# Editing a minibinder along the strand edge of a GIY-YIG domain

A phenylalanine sits midway along an exposed strand of the target, a bacterial GIY-YIG domain protein. A 68-residue minibinder pairs its second strand with this edge and rests a tyrosine and an isoleucine against the ring.

Target sequence: MVTQNGKEYHKYNTRLTDISAEFIGKLVVGFKKDFRQSYPNLETCLDNLEVLEFKREVLKVEFPGYDSVNVTWSELESLIKTTAWKTALENQKAVYLVVDTKTGKKYVGSAYGNDMLLGRWHNYIANGHGGNKLLKPLDFEYIKENFKYSILEIFKSSVDDEIIRNRESFWKEVLLTRTEFGYNDN

Starting binder: HKERLPVRFEFPNPEEDEVVIYYIRLKIRYLNKNGEPRSVIVDVEIPVAAEPGADTVTKDVVVEFDVD

This is the structural model for those sequences.
Amino acid sequence: MVTQNGKEYHKYNTRLTDISAEFIGKLVVGFKKDFRQSYPNLETCLDNLEVLEFKREVLKVEFPGYDSVNVTWSELESLIKTTAWKTALENQKAVYLVVDTKTGKKYVGSAYGNDMLLGRWHNYIANGHGGNKLLKPLDFEYIKENFKYSILEIFKSSVDDEIIRNRESFWKEVLLTRTEFGYNDN
Amino acid sequence: HKERLPVRFEFPNPEEDEVVIYYIRLKIRYLNKNGEPRSVIVDVEIPVAAEPGADTVTKDVVVEFDVD
Repeated sequence: MVTQNGKEYHKYNTRLTDISAEFIGKLVVGFKKDFRQSYPNLETCLDNLEVLEFKREVLKVEFPGYDSVNVTWSELESLIKTTAWKTALENQKAVYLVVDTKTGKKYVGSAYGNDMLLGRWHNYIANGHGGNKLLKPLDFEYIKENFKYSILEIFKSSVDDEIIRNRESFWKEVLLTRTEFGYNDN
Repeated sequence: HKERLPVRFEFPNPEEDEVVIYYIRLKIRYLNKNGEPRSVIVDVEIPVAAEPGADTVTKDVVVEFDVD
């Protein structure tokens, strides 16, 4: 223990001085009522949450190629706002894959209408379930925490939608998504 | 038994062509069902893209951890 704690680094928090003070001042901590403890009148539990380490990585955003998309809900929510991802998905017809990483259950869908892949995936970001019957009962926070998104097959814009629907059905069969191992109802 | 703690982070707004990934290690102190003080360490990974016109980007993250 430092006997001379007049130092700004020890009087305030034992862990905050090892993290850039710039970022500590910019982290807003909120919580629910879940942490009631021996200091019964405290609404804020700053002493209950401490940032031990804080690192960052800056990525220049590029589109990795359709065969290399494998992103969480949280990653997709950020990437889909970028020009590179919007351009890649905006006019792309595809059969895509949604995976529930908690259960291993899968959903196969397709995109070829007015919205294409971009519009279809925006719906998943907006509401979690994308309008799909077997996904609607899932809690949106569950989806945010556990879902990943990939592309199984892409198609030129000139491809007949019936061909794309046939490919969607192929992938549903191969991946067993119409069974207890998936979220497809048809 | 798992508990869920909603945490709000506020980050500097990144450049429009960048995503900044934050790796944050949190220590959470709680009282267990017997009233005993406990702590747990949780790692979170938060990708942050630019929000046009904003000074900062707010991210709401639910942190899940085991309690005894």

That phenylalanine is target F54. Beyond the paired strands, the binder's first strand lies against target K26, L27 and V28, while its third strand and a loop meet the target helix bearing S74, S78 and K81. All structures and outcomes here are computed, so experiments might show otherwise. Each candidate is made from the best design so far, the incumbent.

## R8F + E45Y

At a glance, R8F + E45Y seems neutral for predicted binding. In the first strand, R8 only grazes the target, whereas F8 rests on target V28 and G30 and forms a backbone hydrogen bond with the latter. Binder F9 loses target L27, perhaps cancelling that gain. Neither residue at position 45 makes a lasting contact. The incumbent stays.

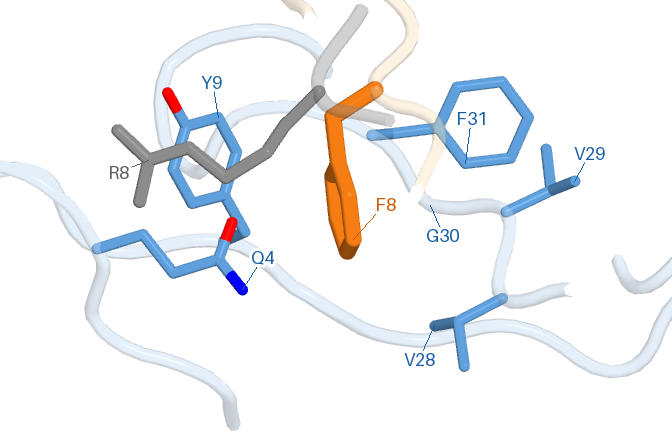
R8F near target V28, G30 and F31, with the old side chain gray, the new one orange and target residues blue. Here and below, any dashes link polar atoms that lie close in one sampled model; the text follows the consensus of the predictions, so the two can differ.

## I21H + Y23E

The prediction for I21H + Y23E reads affinity-reducing. Both original residues pair with the target backbone; I21 also leans on target L59, and Y23 hydrogen-bonds to target E57. The edited binder cannot be placed reliably, so its contacts are unknown. A glutamate facing target E57 could be repelled, but neither edit is tested alone. Both are dropped.

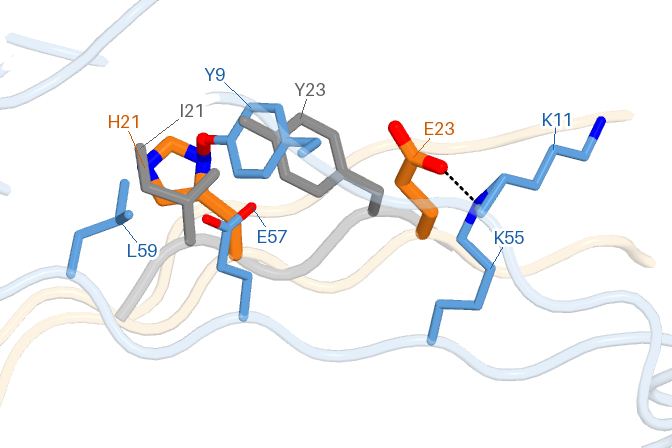
I21H + Y23E near target K55, E57 and L59.

## K27L

When K27L enters the incumbent, modelled binding is essentially unchanged. Either second-strand residue keeps the backbone bond to target E50 and touches target L52, suggesting that leucine can stand in for lysine's hydrocarbon stem. The edit is not kept.

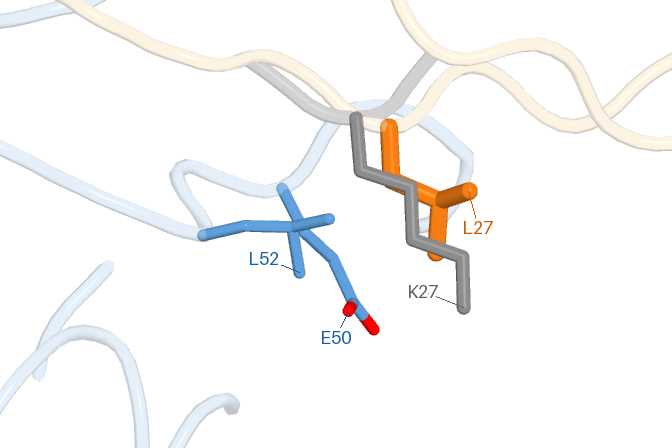
K27L beside target E50 and L52.

## F65W

F65W on the binder leaves predicted binding flat. Neither ring engages the target steadily from this fourth-strand position. Binder P12 gains a contact with target F23 to no evident benefit, and the incumbent stands.

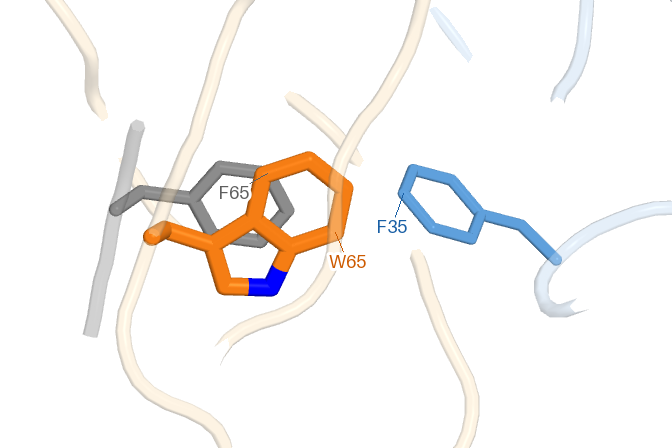
F65W with target F35.

## I21W + A49N

Think of I21W + A49N as neutral for computed binding. W21 retains the backbone bond to target E57 but gives up isoleucine's contact with target L59. In the loop, A49 simply touches target S78; N49 also hydrogen-bonds to its backbone and reaches target K81. The binder shifts, and its E51 loses a salt bridge to that lysine. Gains and losses may balance, and neither edit is retained.

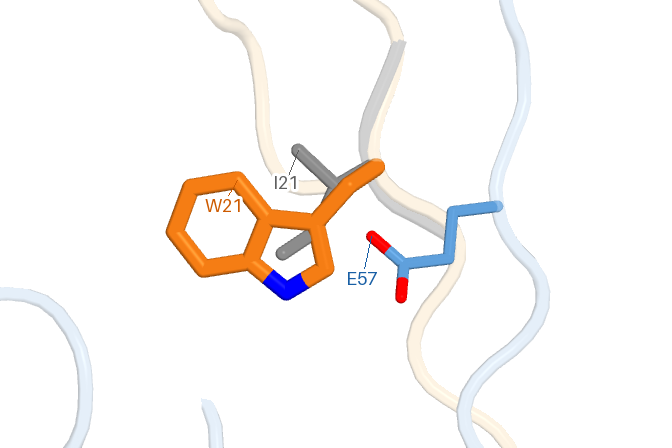
I21W near target E57, with the old binder overlaid on the new pose.

## P47F

The entry for P47F is strongly favorable for predicted binding. In the third strand, P47 sits against target S74. F47 lies against target E75 and preserves the backbone hydrogen bond to target S78. The binder repositions, and its L5 leaves target F31.

Phenylalanine plausibly covers more of the helix, including the hydrocarbon part of the glutamate. Replacing proline also restores a backbone NH, which may suit the strand. This candidate becomes the incumbent.

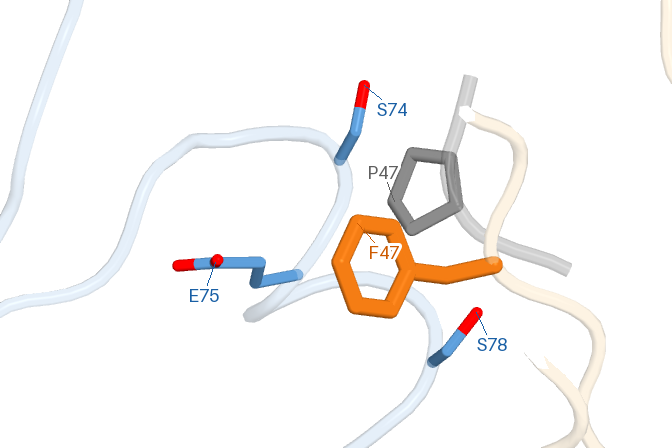
P47F beside target S74, E75 and S78.

## V19L + K59R

On a quick pass, V19L + K59R seems to hurt modelled binding. In the second strand, L19 keeps the backbone bond to target L59 but loses valine's contacts with target V61 and S78. In the fourth, K59 forms a salt bridge with target E77, whereas R59 finds no stable partner despite having the same charge. Either loss could matter, and the pair is dropped.

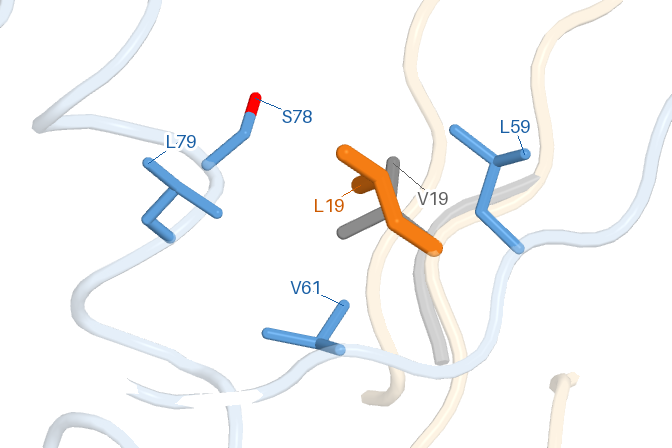
V19L among target L59, V61, S78 and L79, with the old binder overlaid on the new pose.

## Y23R + L31K

The computed verdict on Y23R + L31K is affinity-neutral. R23 stays paired with the backbone of target K55 but no longer packs against that residue, and it replaces tyrosine's hydrogen bond to target E57 with a salt bridge. L31 has no steady partner, and K31 merely brushes target Y39. Binder E51 loses its bridge to target K81. The exchange appears even, so the incumbent remains.

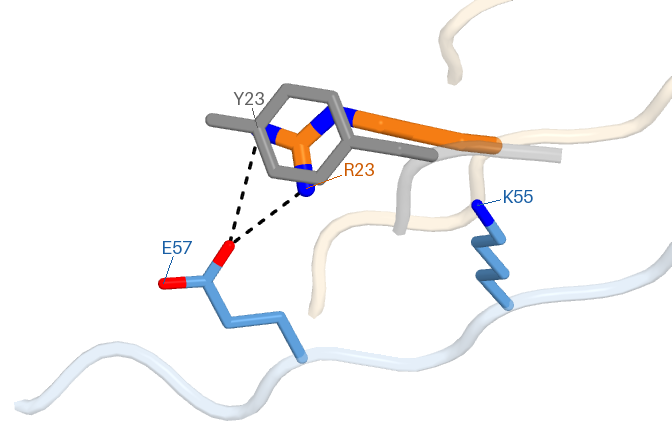
Y23R beside target K55 and E57.

## K27L in the P47F background

When K27L is introduced into this newer incumbent, expected binding again hardly moves. Leucine reproduces lysine's backbone bond to target E50 and its contact with target L52, so the charge appears dispensable here. Lysine stays.

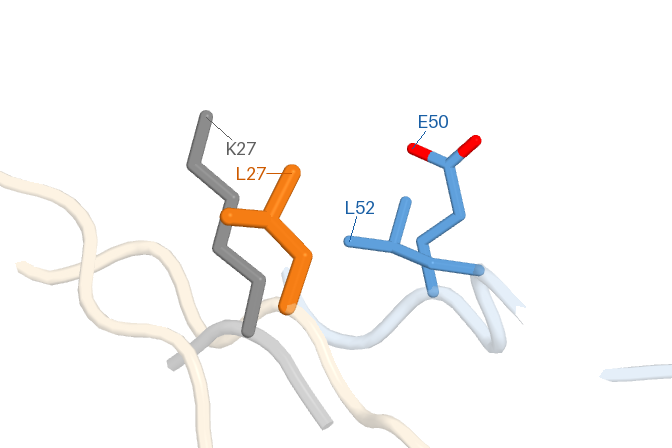
K27L with target E50 and L52.

## E51I

E51I on the binder sends predicted binding down. The loop glutamate forms a salt bridge with target K81, which isoleucine scarcely reaches, and binder V19 loses target S78. Earlier candidates lose this bridge without a net penalty, so it may be only part of the explanation; an exposed hydrophobic side chain could add to the cost. The edit is discarded.

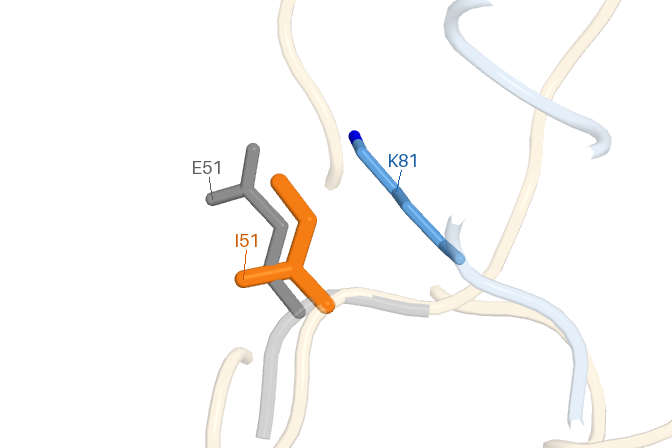
E51I near target K81.

## V19L + R29P

Think of V19L + R29P as a predicted upgrade. At one end of the second strand, L19 trades target V61 and S78 for target L79, keeping its backbone bond. Toward the other, R29 gives up hydrogen bonds to target D47 and N48 and a salt bridge to target E50, while P29 nestles against target C45, N48 and L49.

The pose moves: binder R4 switches from target E145 to D139, and the backbone of binder L31 bonds to target N41. Since V19L also appears in a losing pair, it is tempting to credit proline, but no candidate isolates it. Both edits are carried forward.

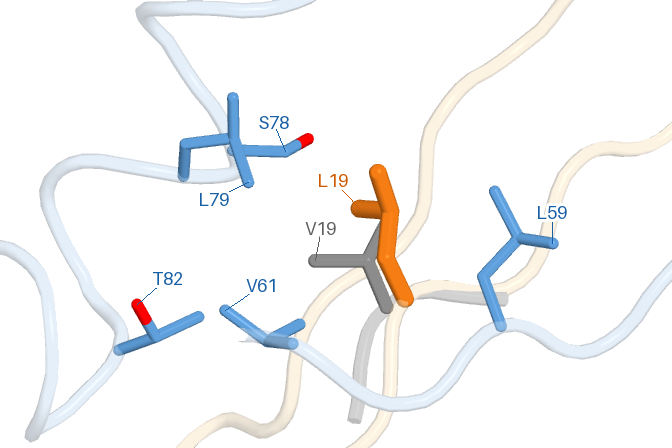
V19L among target L59, V61, S78 and L79.

## L31Q + A50G

The entry for L31Q + A50G is unfavorable for modelled binding. L31 rests on target N41 and C45. Q31 hydrogen-bonds to target Y39 and N41 but loses the cysteine. Loop position 50 only skims target K81 either way. Lost nonpolar contact or a floppier glycine loop could be responsible, and the incumbent holds.

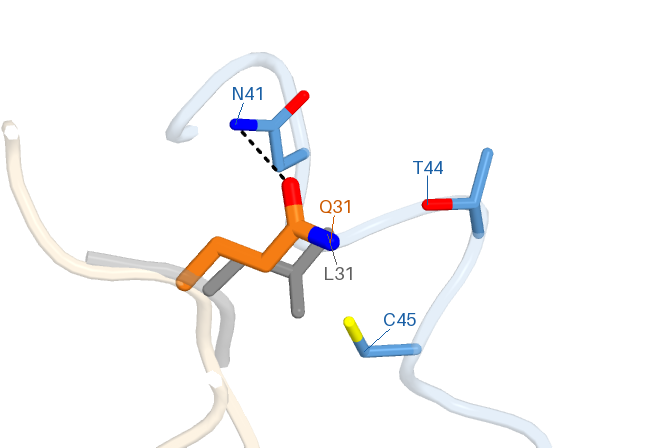
L31Q near target N41, T44 and C45.

## E10I + V62T

At first look, E10I + V62T seems binding-neutral in the prediction. In the first strand, I10 touches target V28 as E10 does. In the fourth, T62 keeps valine's contact with target E141 and adds a hydrogen bond, which may only repay the cost of displacing water. Neither edit is kept.

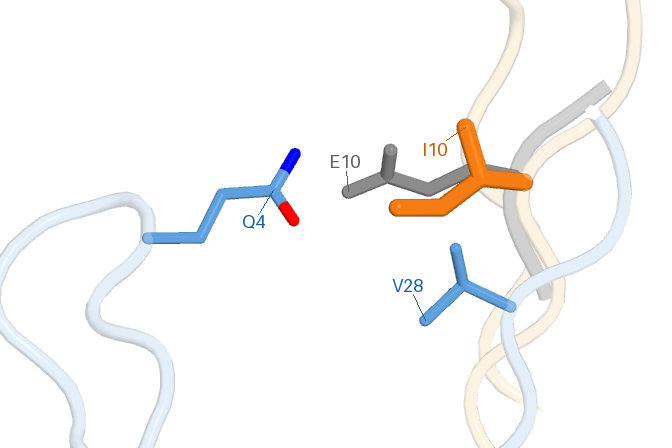
E10I beside target Q4 and V28.

## E3R + E18V

The prediction for E3R + E18V reads affinity-enhancing. Position 3 stays peripheral, brushing target Y39 before and target P40 after. V18 contacts target V58 as E18 does, and binder L31 loses its bond to target N41.

These contacts do not explain the gain. Valine favors strands and suits a nonpolar neighbor, and a less negative binder may suit this glutamate-rich site, but the edits are not separated. Both join the incumbent.

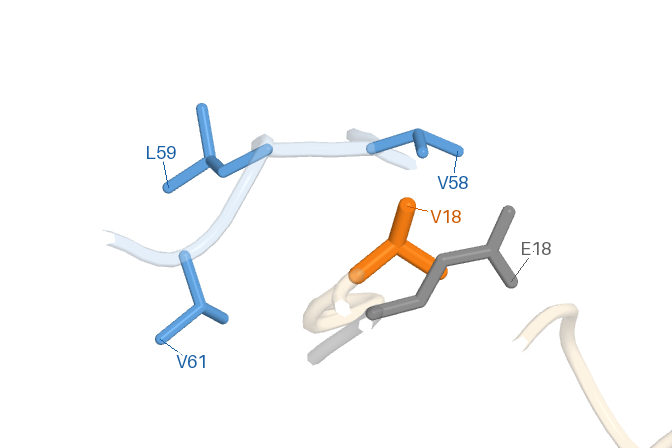
E18V near target V58, L59 and V61.

## L19F + Y30T

When L19F + Y30T is introduced, predicted binding is greatly weakened. F19 keeps leucine's backbone bond and its contact with target L79, and also presses on target L59, K60 and V61. T30 loses tyrosine's faint touch on target C45, and binder I41 leaves target L52. The ring may crowd its site, or tyrosine may support the binder's own fold; the contacts do not settle it. Both edits are rejected.

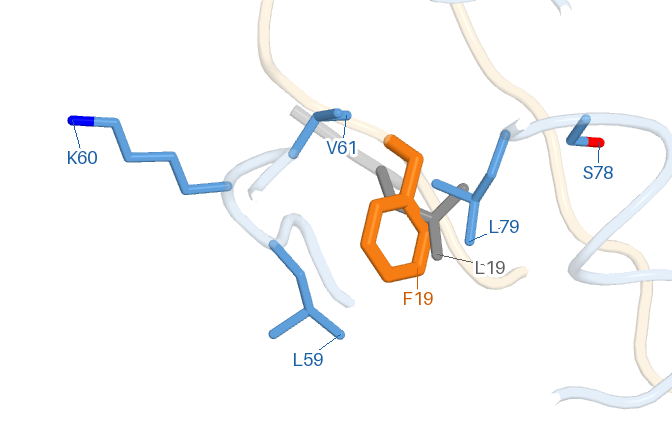
L19F among target L59, K60, V61 and L79.

## The resulting design and what the target wants

The best design carries E3R + E18V + V19L + R29P + P47F and is predicted to bind far better than the start, with a confidently modelled interface.

Final binder: HKRRLPVRFEFPNPEEDVLVIYYIRLKIPYLNKNGEPRSVIVDVEIFVAAEPGADTVTKDVVVEFDVD

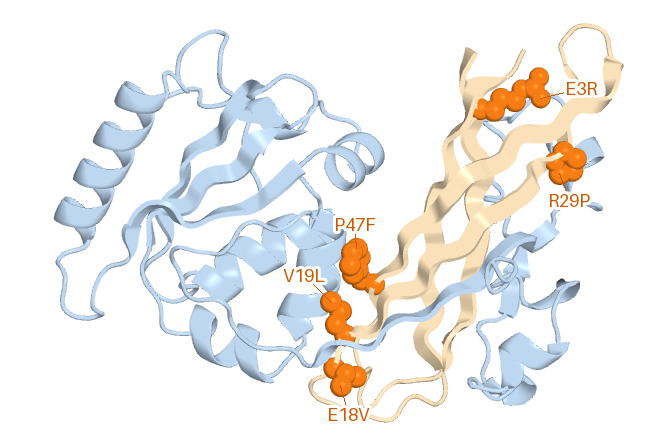
The final complex, with the target pale blue, the binder pale orange and side chains that differ from the start as orange spheres.

The predictions favor a binder strand, running through positions 19 to 27, whose backbone pairs with the target's edge. Nonpolar and aromatic side chains line it: Y22 and I24 on target F54, I21 on target L59, and V18 and V20 on target V58. Leucine at binder position 19 and proline at 29 are favored as a pair. The clearest single gain is phenylalanine at binder position 47, against the target helix.

Around this core, the favored design matches charges: binder R25 with target E53, binder E51 with target K81, and binder K59 with target E77. The predictions argue against isoleucine at binder position 51. Less certainly, because the evidence comes from paired edits, they discourage histidine at 21 with an acid at 23, a bulky ring at 19 with threonine at 30, arginine at 59, and glutamine at 31 with glycine at 50. Extra contacts alone do not reliably improve predicted binding.